# A minibinder at the loop and strand surface of phosphoribosylanthranilate isomerase

The binder covered a patch of N-(5'-phosphoribosyl)anthranilate isomerase from Streptococcus gordonii where strands bearing valines and a histidine met loops rich in polar and charged residues. All structures and binding outcomes were computed, not measured.

Target sequence: MTKVKICGLSTASAVETACQAGADYIGFVFAESRRRVSLEQAQKLAALVPSTVRKVGVFVSPSLAELQEAISVANLDLVQIHGDFDEELLTQIDRPVIQAYQVKGALKDVSQQADYLLFDAPLAGSGRTFDWQAFDKSQIHQPFFIAGGLNAGNVREAIQHFAPYAVDVSSGVETDAQKDLEKIKEFIERVKDGI

Starting binder, 73 residues: QSRADRAAVQRLLFYWREDGMDPEEFERAIERMLSSFIEERRRAGARDEDESDEERFERLRRRAREERREELQ

Predicted structure:
Amino acid sequence: MTKVKICGLSTASAVETACQAGADYIGFVFAESRRRVSLEQAQKLAALVPSTVRKVGVFVSPSLAELQEAISVANLDLVQIHGDFDEELLTQIDRPVIQAYQVKGALKDVSQQADYLLFDAPLAGSGRTFDWQAFDKSQIHQPFFIAGGLNAGNVREAIQHFAPYAVDVSSGVETDAQKDLEKIKEFIERVKDGI
Amino acid sequence: QSRADRAAVQRLLFYWREDGMDPEEFERAIERMLSSFIEERRRAGARDEDESDEERFERLRRRAREERREELQ
Repeated sequence: MTKVKICGLSTASAVETACQAGADYIGFVFAESRRRVSLEQAQKLAALVPSTVRKVGVFVSPSLAELQEAISVANLDLVQIHGDFDEELLTQIDRPVIQAYQVKGALKDVSQQADYLLFDAPLAGSGRTFDWQAFDKSQIHQPFFIAGGLNAGNVREAIQHFAPYAVDVSSGVETDAQKDLEKIKEFIERVKDGI
Repeated sequence: QSRADRAAVQRLLFYWREDGMDPEEFERAIERMLSSFIEERRRAGARDEDESDEERFERLRRRAREERREELQ
């Protein structure tokens, strides 16, 4: 069954709701963003997460030292990397790695060392153009996440089209730029309903 | 150019995407984040004999605007 990740969590109520609703992964953002949490905040939130739910830290072009500190302080289960990171250093990260990519056309030079890939595939109406039918999985040998503009209304279509390991949502479960507890439940139900 | 320069632009673009910034918000983010990056670089003693801090700021600003434009196409 397709796994579900709820990203950009910054409050206890949103973390608890996502976990209780059956999220497989939750995400804490350490890069600049309105969803950003400090290491101390992430540590407190991580303490609320049951062992059945994996904690993902999200970074942009981090140093190895930055990753190692966040893993330790926030008790992260995985790290998700956007931007640049030295491919040879991935093996020194003592946690599974999700390497993220912005999809603009043909996939090229995707990481072979990362444990998971994540593709941020903008949807219709985003102001960016991406043809889902042009997405070519032939160079992908790892399990992958599909992200980018997902919500309860479109997530089943994305699952059917991409057949991903997991789907990832952030803004699609928000109201007025804040996590909406009912949208979180609805999104997870929509992903899991096809059991 | 440099890995650090590229990272500064990548962090700015991630912020822009995640917050859904309009153009005026993006320009304010450019000013704050790239100025902060240049300041931190200066305090760390980094120096480029071919490029002033002002020239570097303008080059990175052009890069950020260009990459945003390409993502919106």

The binder's first helix supplied most of the interface, running from target Asp84, across Val60 and His82, to the loop spanning Ala31 to Arg35. Its second helix touched target Glu32, and its third reached target Arg128.

## The middle of the first helix

The first variant combined R3P and Q10N, which were predicted to make the binder far inferior to the start. Binder Arg3 had only grazed target Asp86, whereas Gln10 had rested on target Gly83 and hydrogen-bonded to Ser61 and to both the side chain and backbone of Asp84. The variant could not be placed reliably, so the two swaps' effects were unresolved.

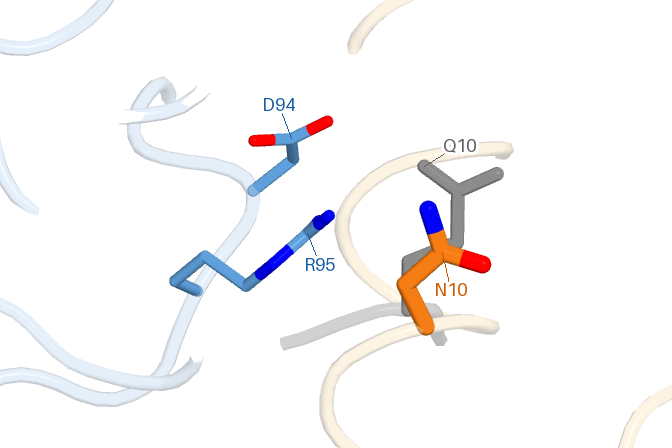
Q10N is shown with the old binder laid onto the new pose, the old side chain in gray, the new one in orange, and target Asp94 and Arg95 in blue. Only one of the repeated predictions is pictured each time, with dashes for its possible hydrogen bonds; the text counts only contacts that most of the models share.

The next swap was F14Q, and predicted affinity worsened sharply. Binder Phe14 had lain against target Val29, Ala31, Val60 and His82, and with glutamine no dependable binding position emerged. A polar amide was probably a poor substitute for an aromatic ring on this largely nonpolar patch.

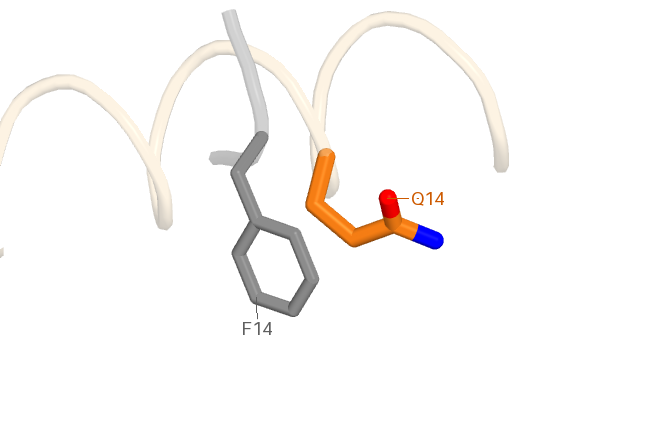
F14Q is shown with the old binder laid onto the new pose and no target residue near enough to draw.

Relative to the start, still the best design so far, R11K was predicted to bind worse. Binder Arg11 had hydrogen-bonded to the backbone of target Val60 and Ser61, while lysine touched both without those bonds. Arginine's broad guanidinium group likely engaged the backbone in a way that a single amine could not.

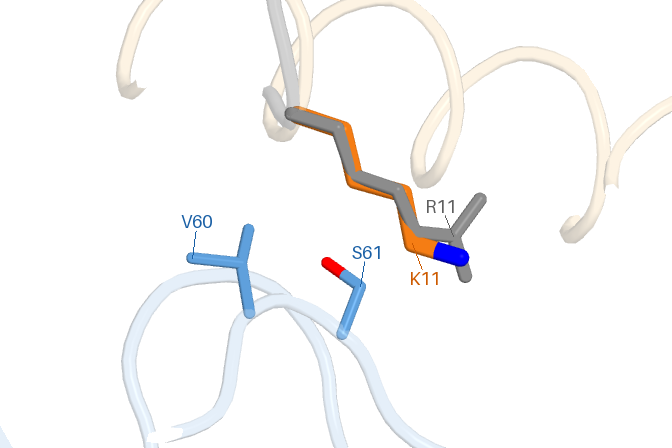
R11K is shown beside target Val60 and Ser61.

In the calculations, Y15N appeared to boost binding slightly. Binder Tyr15 had leaned on target Glu32 and Ser33, while asparagine reached only Glu32, and binder Arg32 and Met33 lost their contacts with that glutamate. These losses did not explain the gain. The variant became the best design so far.

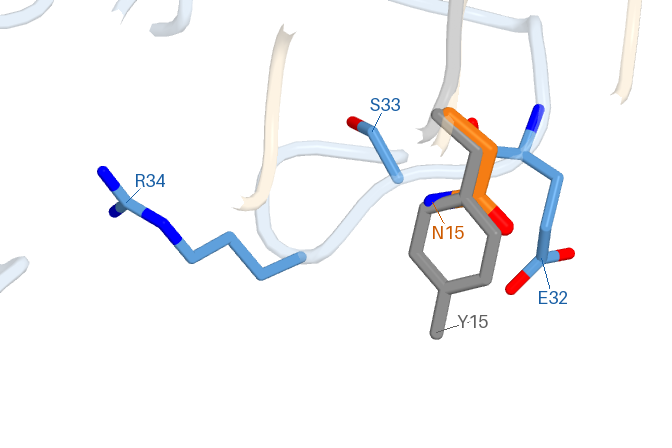
Y15N is shown with target Glu32, Ser33 and Arg34.

## The Asp84 loop and the nonpolar patch

Added to the Asn15 design, Q10D made the binder far inferior in predicted binding. Aspartate kept the hydrogen bonds to target Ser61 and the Asp84 backbone but lost the one to the Asp84 side chain. The salt bridge from binder Arg6 to Asp84 also disappeared. Repulsion between neighboring carboxylates was a plausible cause.

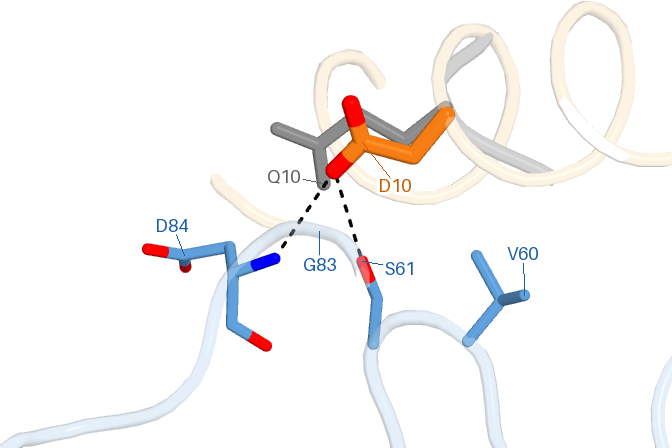
Q10D is shown with target Val60, Ser61, Gly83 and Asp84.

F14Y and L72F were tried together, and computed affinity worsened. Binder Tyr14 touched the same target residues as phenylalanine had, while position 72 in the third helix traded contact with target Leu123 for a backbone hydrogen bond to Arg128. Binder Gln10 lost its hydrogen bonds to target Ser61 and Asp84. The added hydroxyl may have nudged the first helix, but neither swap was tested alone.

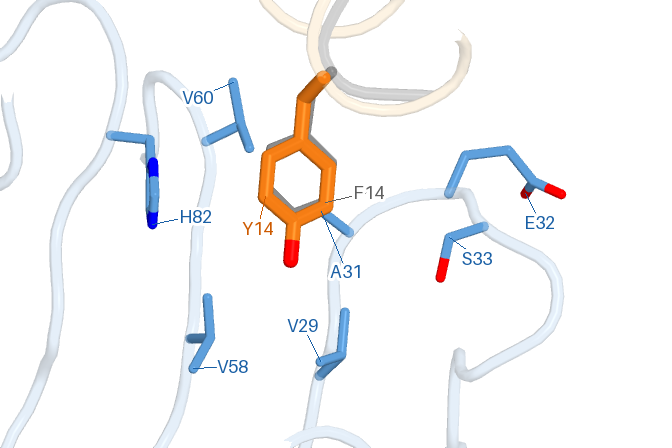
F14Y is shown among target Val29, Ala31, Glu32, Ser33, Val58, Val60 and His82.

## The loops on either side of the patch

Compared with the best design so far, N15H with D19L was expected to bind far worse. Binder Asn15 had touched target Glu32, and binder Asp19 had sat against target Ser33 and Arg34, hydrogen-bonding to the latter's backbone. The variant's placement was uncertain. Leucine has no polar group to offer this loop, which may have mattered, although the histidine could also have contributed.

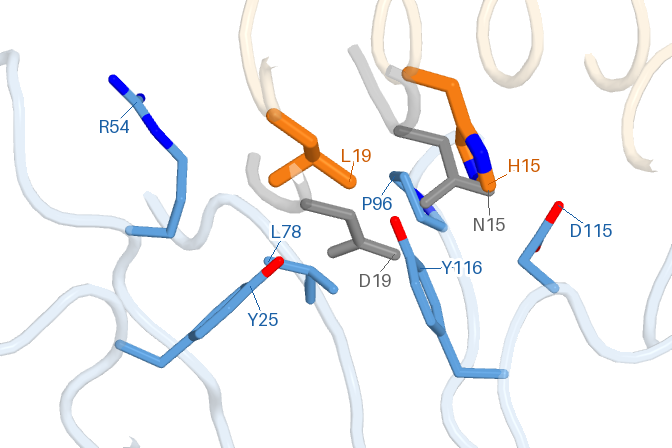
N15H and D19L are shown with the old binder laid onto the new pose, near target Tyr25, Arg54, Leu78, Pro96, Asp115 and Tyr116.

As modelled, Q10N with R43A appeared to compromise binding severely, and no reliable complex emerged. Binder Arg43, in the second helix, had made no lasting target contact. That pointed tentatively to position 10, where asparagine, one methylene shorter than glutamine, may have fitted less well between target Ser61 and Asp84.

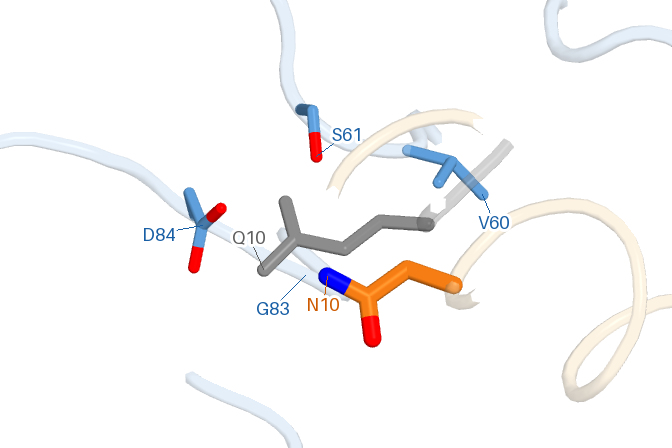
Q10N is shown with target Val60, Ser61, Gly83 and Asp84.

R3P with N15Y was predicted to make the binder slightly superior to the best design so far. Binder Pro3 gave up arginine's glancing contact with target Asp86, and the restored Tyr15 again lay against target Glu32 and Ser33. The binder shifted, bringing its Ala29 and Arg32 against target Glu32. This variant was carried forward. It differed from the start only by R3P, suggesting that proline helped modestly near the helix's beginning and that Q10N had been the first variant's liability.

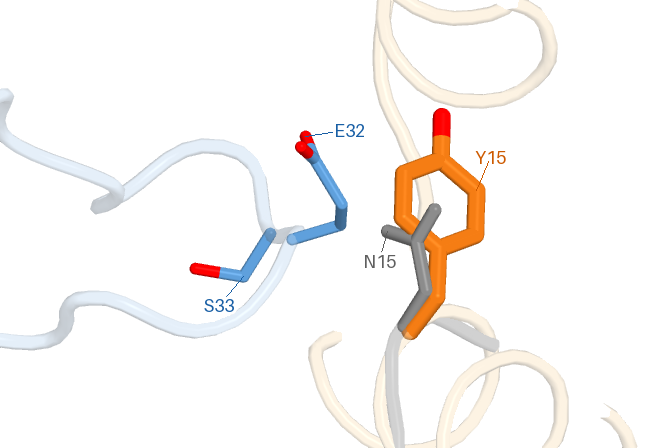
N15Y is shown beside target Glu32 and Ser33.

## Around target Ser61 and Asp84

The next variant added Q10D and I30Y to the Pro3 design, and predicted affinity fell. Neither residue at binder position 30 made sustained contact with the target. As before, Asp10 lacked glutamine's hydrogen bond to the target Asp84 side chain, and binder Arg6 lost its salt bridge there, consistent with charge repulsion.

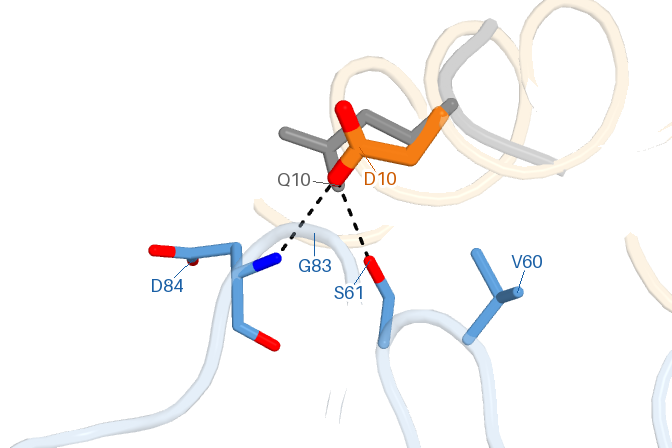
Q10D is shown near target Val60, Ser61, Gly83 and Asp84.

Against the best design so far, A7Y with R11S was predicted to bind far worse. Binder Ala7 had just brushed target Ser61, beside the backbone held by binder Arg11. No trustworthy arrangement was found for the variant. Serine was probably too short to replace arginine, and tyrosine may have crowded the site.

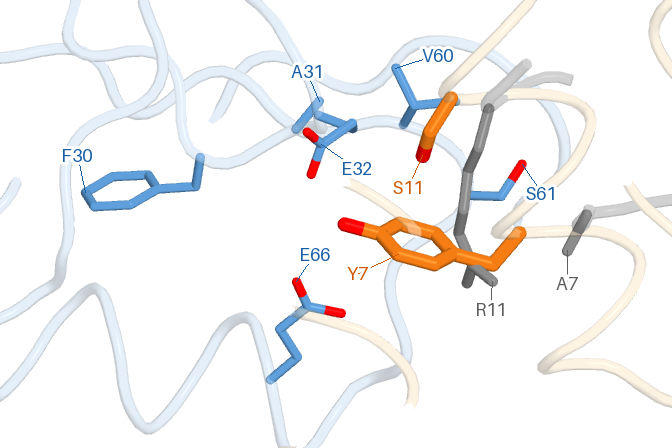
A7Y and R11S are shown with target Phe30, Ala31, Glu32, Val60, Ser61 and Glu66.

Q10D alone on the Pro3 design appeared to weaken computed binding. Target Asp84 again lost its side-chain hydrogen bond with binder position 10 and its salt bridge with binder Arg6. Aspartate thus carried a penalty without I30Y, though a smaller one than in the Asn15 design.

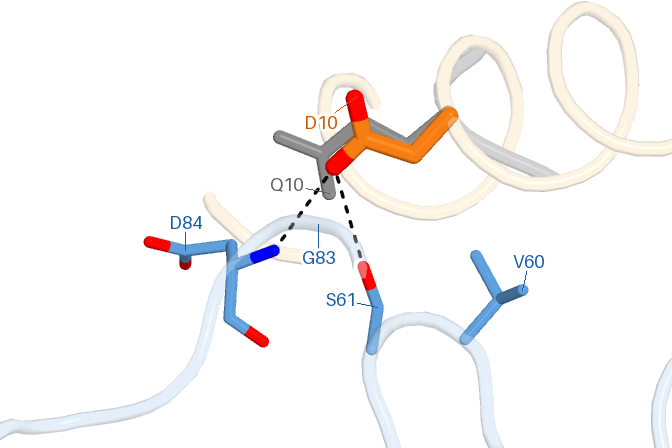
Q10D is shown alongside target Val60, Ser61, Gly83 and Asp84.

R11I with R43A left the binder far inferior to the best design so far in predicted binding. Its position on the target was unclear. Isoleucine's side chain cannot donate the hydrogen bonds that binder Arg11 had made to target Val60 and Ser61, a likely explanation, although a cost from R43A was not excluded.

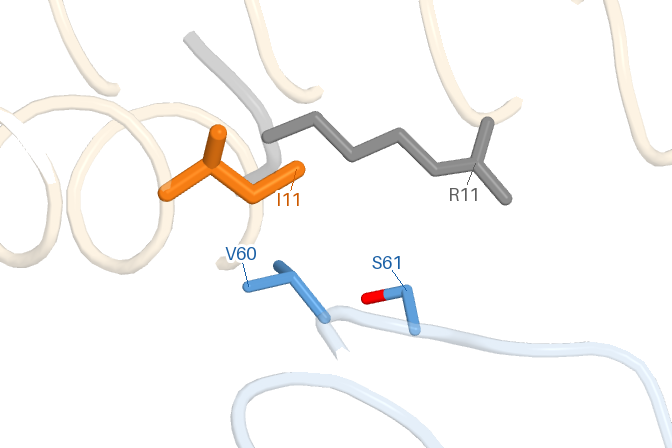
R11I is shown beside target Val60 and Ser61.

## Along the first helix and its adjoining loop

Y15V and M21L were introduced together, and predicted affinity improved. Binder Val15 kept tyrosine's contact with target Glu32 but not Ser33. In the binder's loop, Met21 had rested on target Ser33 and Arg34, whereas leucine made no persistent contact. Binder Asp19 now settled against Ser33 and hydrogen-bonded to the Arg34 backbone. Less bulk beside this target loop may have let the aspartate fit better, but neither swap could be credited alone. Both were carried forward.

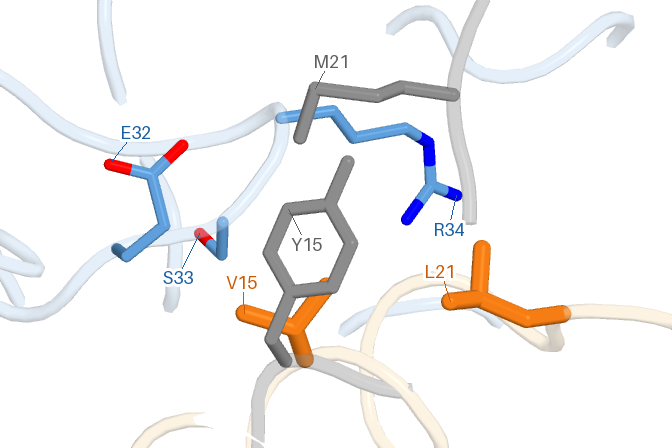
Y15V and M21L are shown with target Glu32, Ser33 and Arg34.

Relative to that design, Q10N with R11I was expected to bind far worse. Binder Asn10 still hydrogen-bonded to target Ser61 and Asp84 but missed the Asp84 backbone. Binder Ile11 touched target Val60 without arginine's bonds to the backbone there. Both positions thus released the target's main chain, which plausibly accounted for the decline.

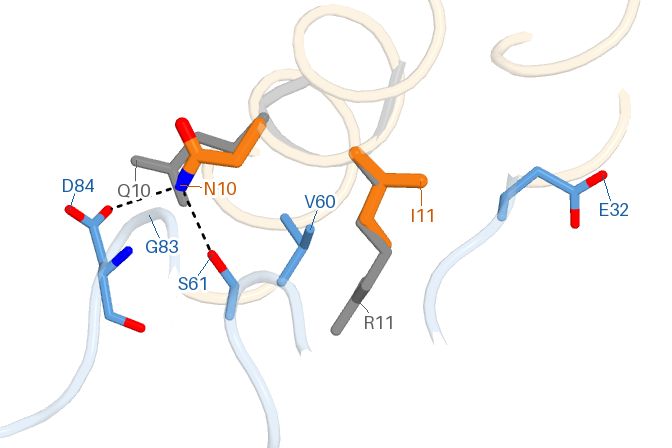
Q10N and R11I are shown with target Glu32, Val60, Ser61, Gly83 and Asp84.

In the prediction, W16M with R17Y appeared to impair binding greatly. Binder Met16 lost tryptophan's contact with target Ala124, and binder Tyr17 lay against target Gln102 and Arg128 without arginine's hydrogen bond to Gln102. Binder Phe14 also parted from target Val29, and binder Glu18 rearranged its bonds to the nearby target loop. The helix may have been seated differently, through either swap or both.

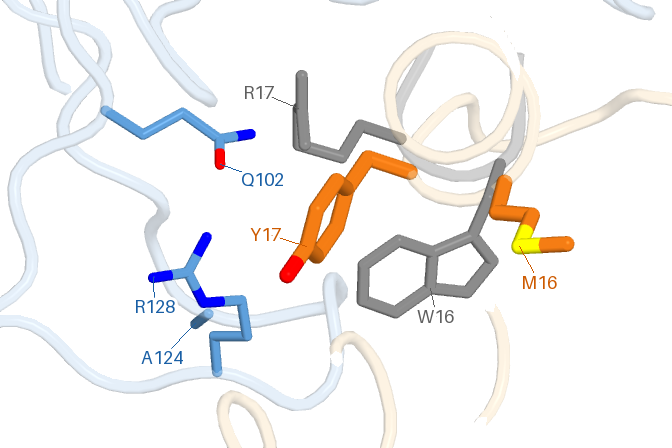
W16M and R17Y are shown with target Gln102, Ala124 and Arg128.

## The whole interface

The best design overall carried R3P, Y15V and M21L. It was predicted to bind far better than the start, and its interface was modelled with confidence.

Final sequence: QSPADRAAVQRLLFVWREDGLDPEEFERAIERMLSSFIEERRRAGARDEDESDEERFERLRRRAREERREELQ

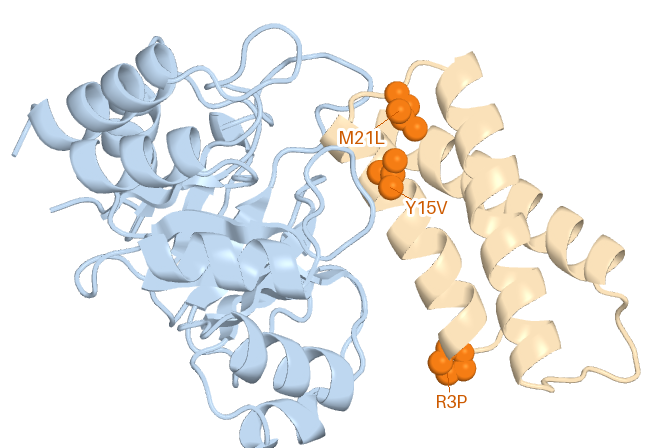
The final complex is shown with the target in pale blue, the binder in pale orange, and the side chains that differ from the start as orange spheres.

The predictions favored a first helix with a nonpolar center flanked by polar contacts. Binder Phe14 supplied an aromatic ring for target Val29, Ala31, Val60 and His82. Binder Gln10 supplied a neutral amide long enough to link target Ser61 with the side chain and backbone of Asp84, and binder Arg11 supplied hydrogen-bond donors for the backbone of target Val60 and Ser61. Around them, binder Arg6, Glu18, Asp19 and Arg32 paired with opposite charges on target Asp84, Arg35, Arg34 and Glu32, respectively, although none was varied alone.

The predictions disfavored aspartate at binder position 10, lysine at 11 and glutamine at 14. On the weaker evidence of paired swaps, they also disfavored asparagine at 10, serine or isoleucine at 11, tyrosine at 14, leucine at 19, and replacing Trp16 and Arg17 together. The edges of the interface allowed more freedom, and there the predictions favored proline at 3 and a compact valine at 15 combined with leucine at 21.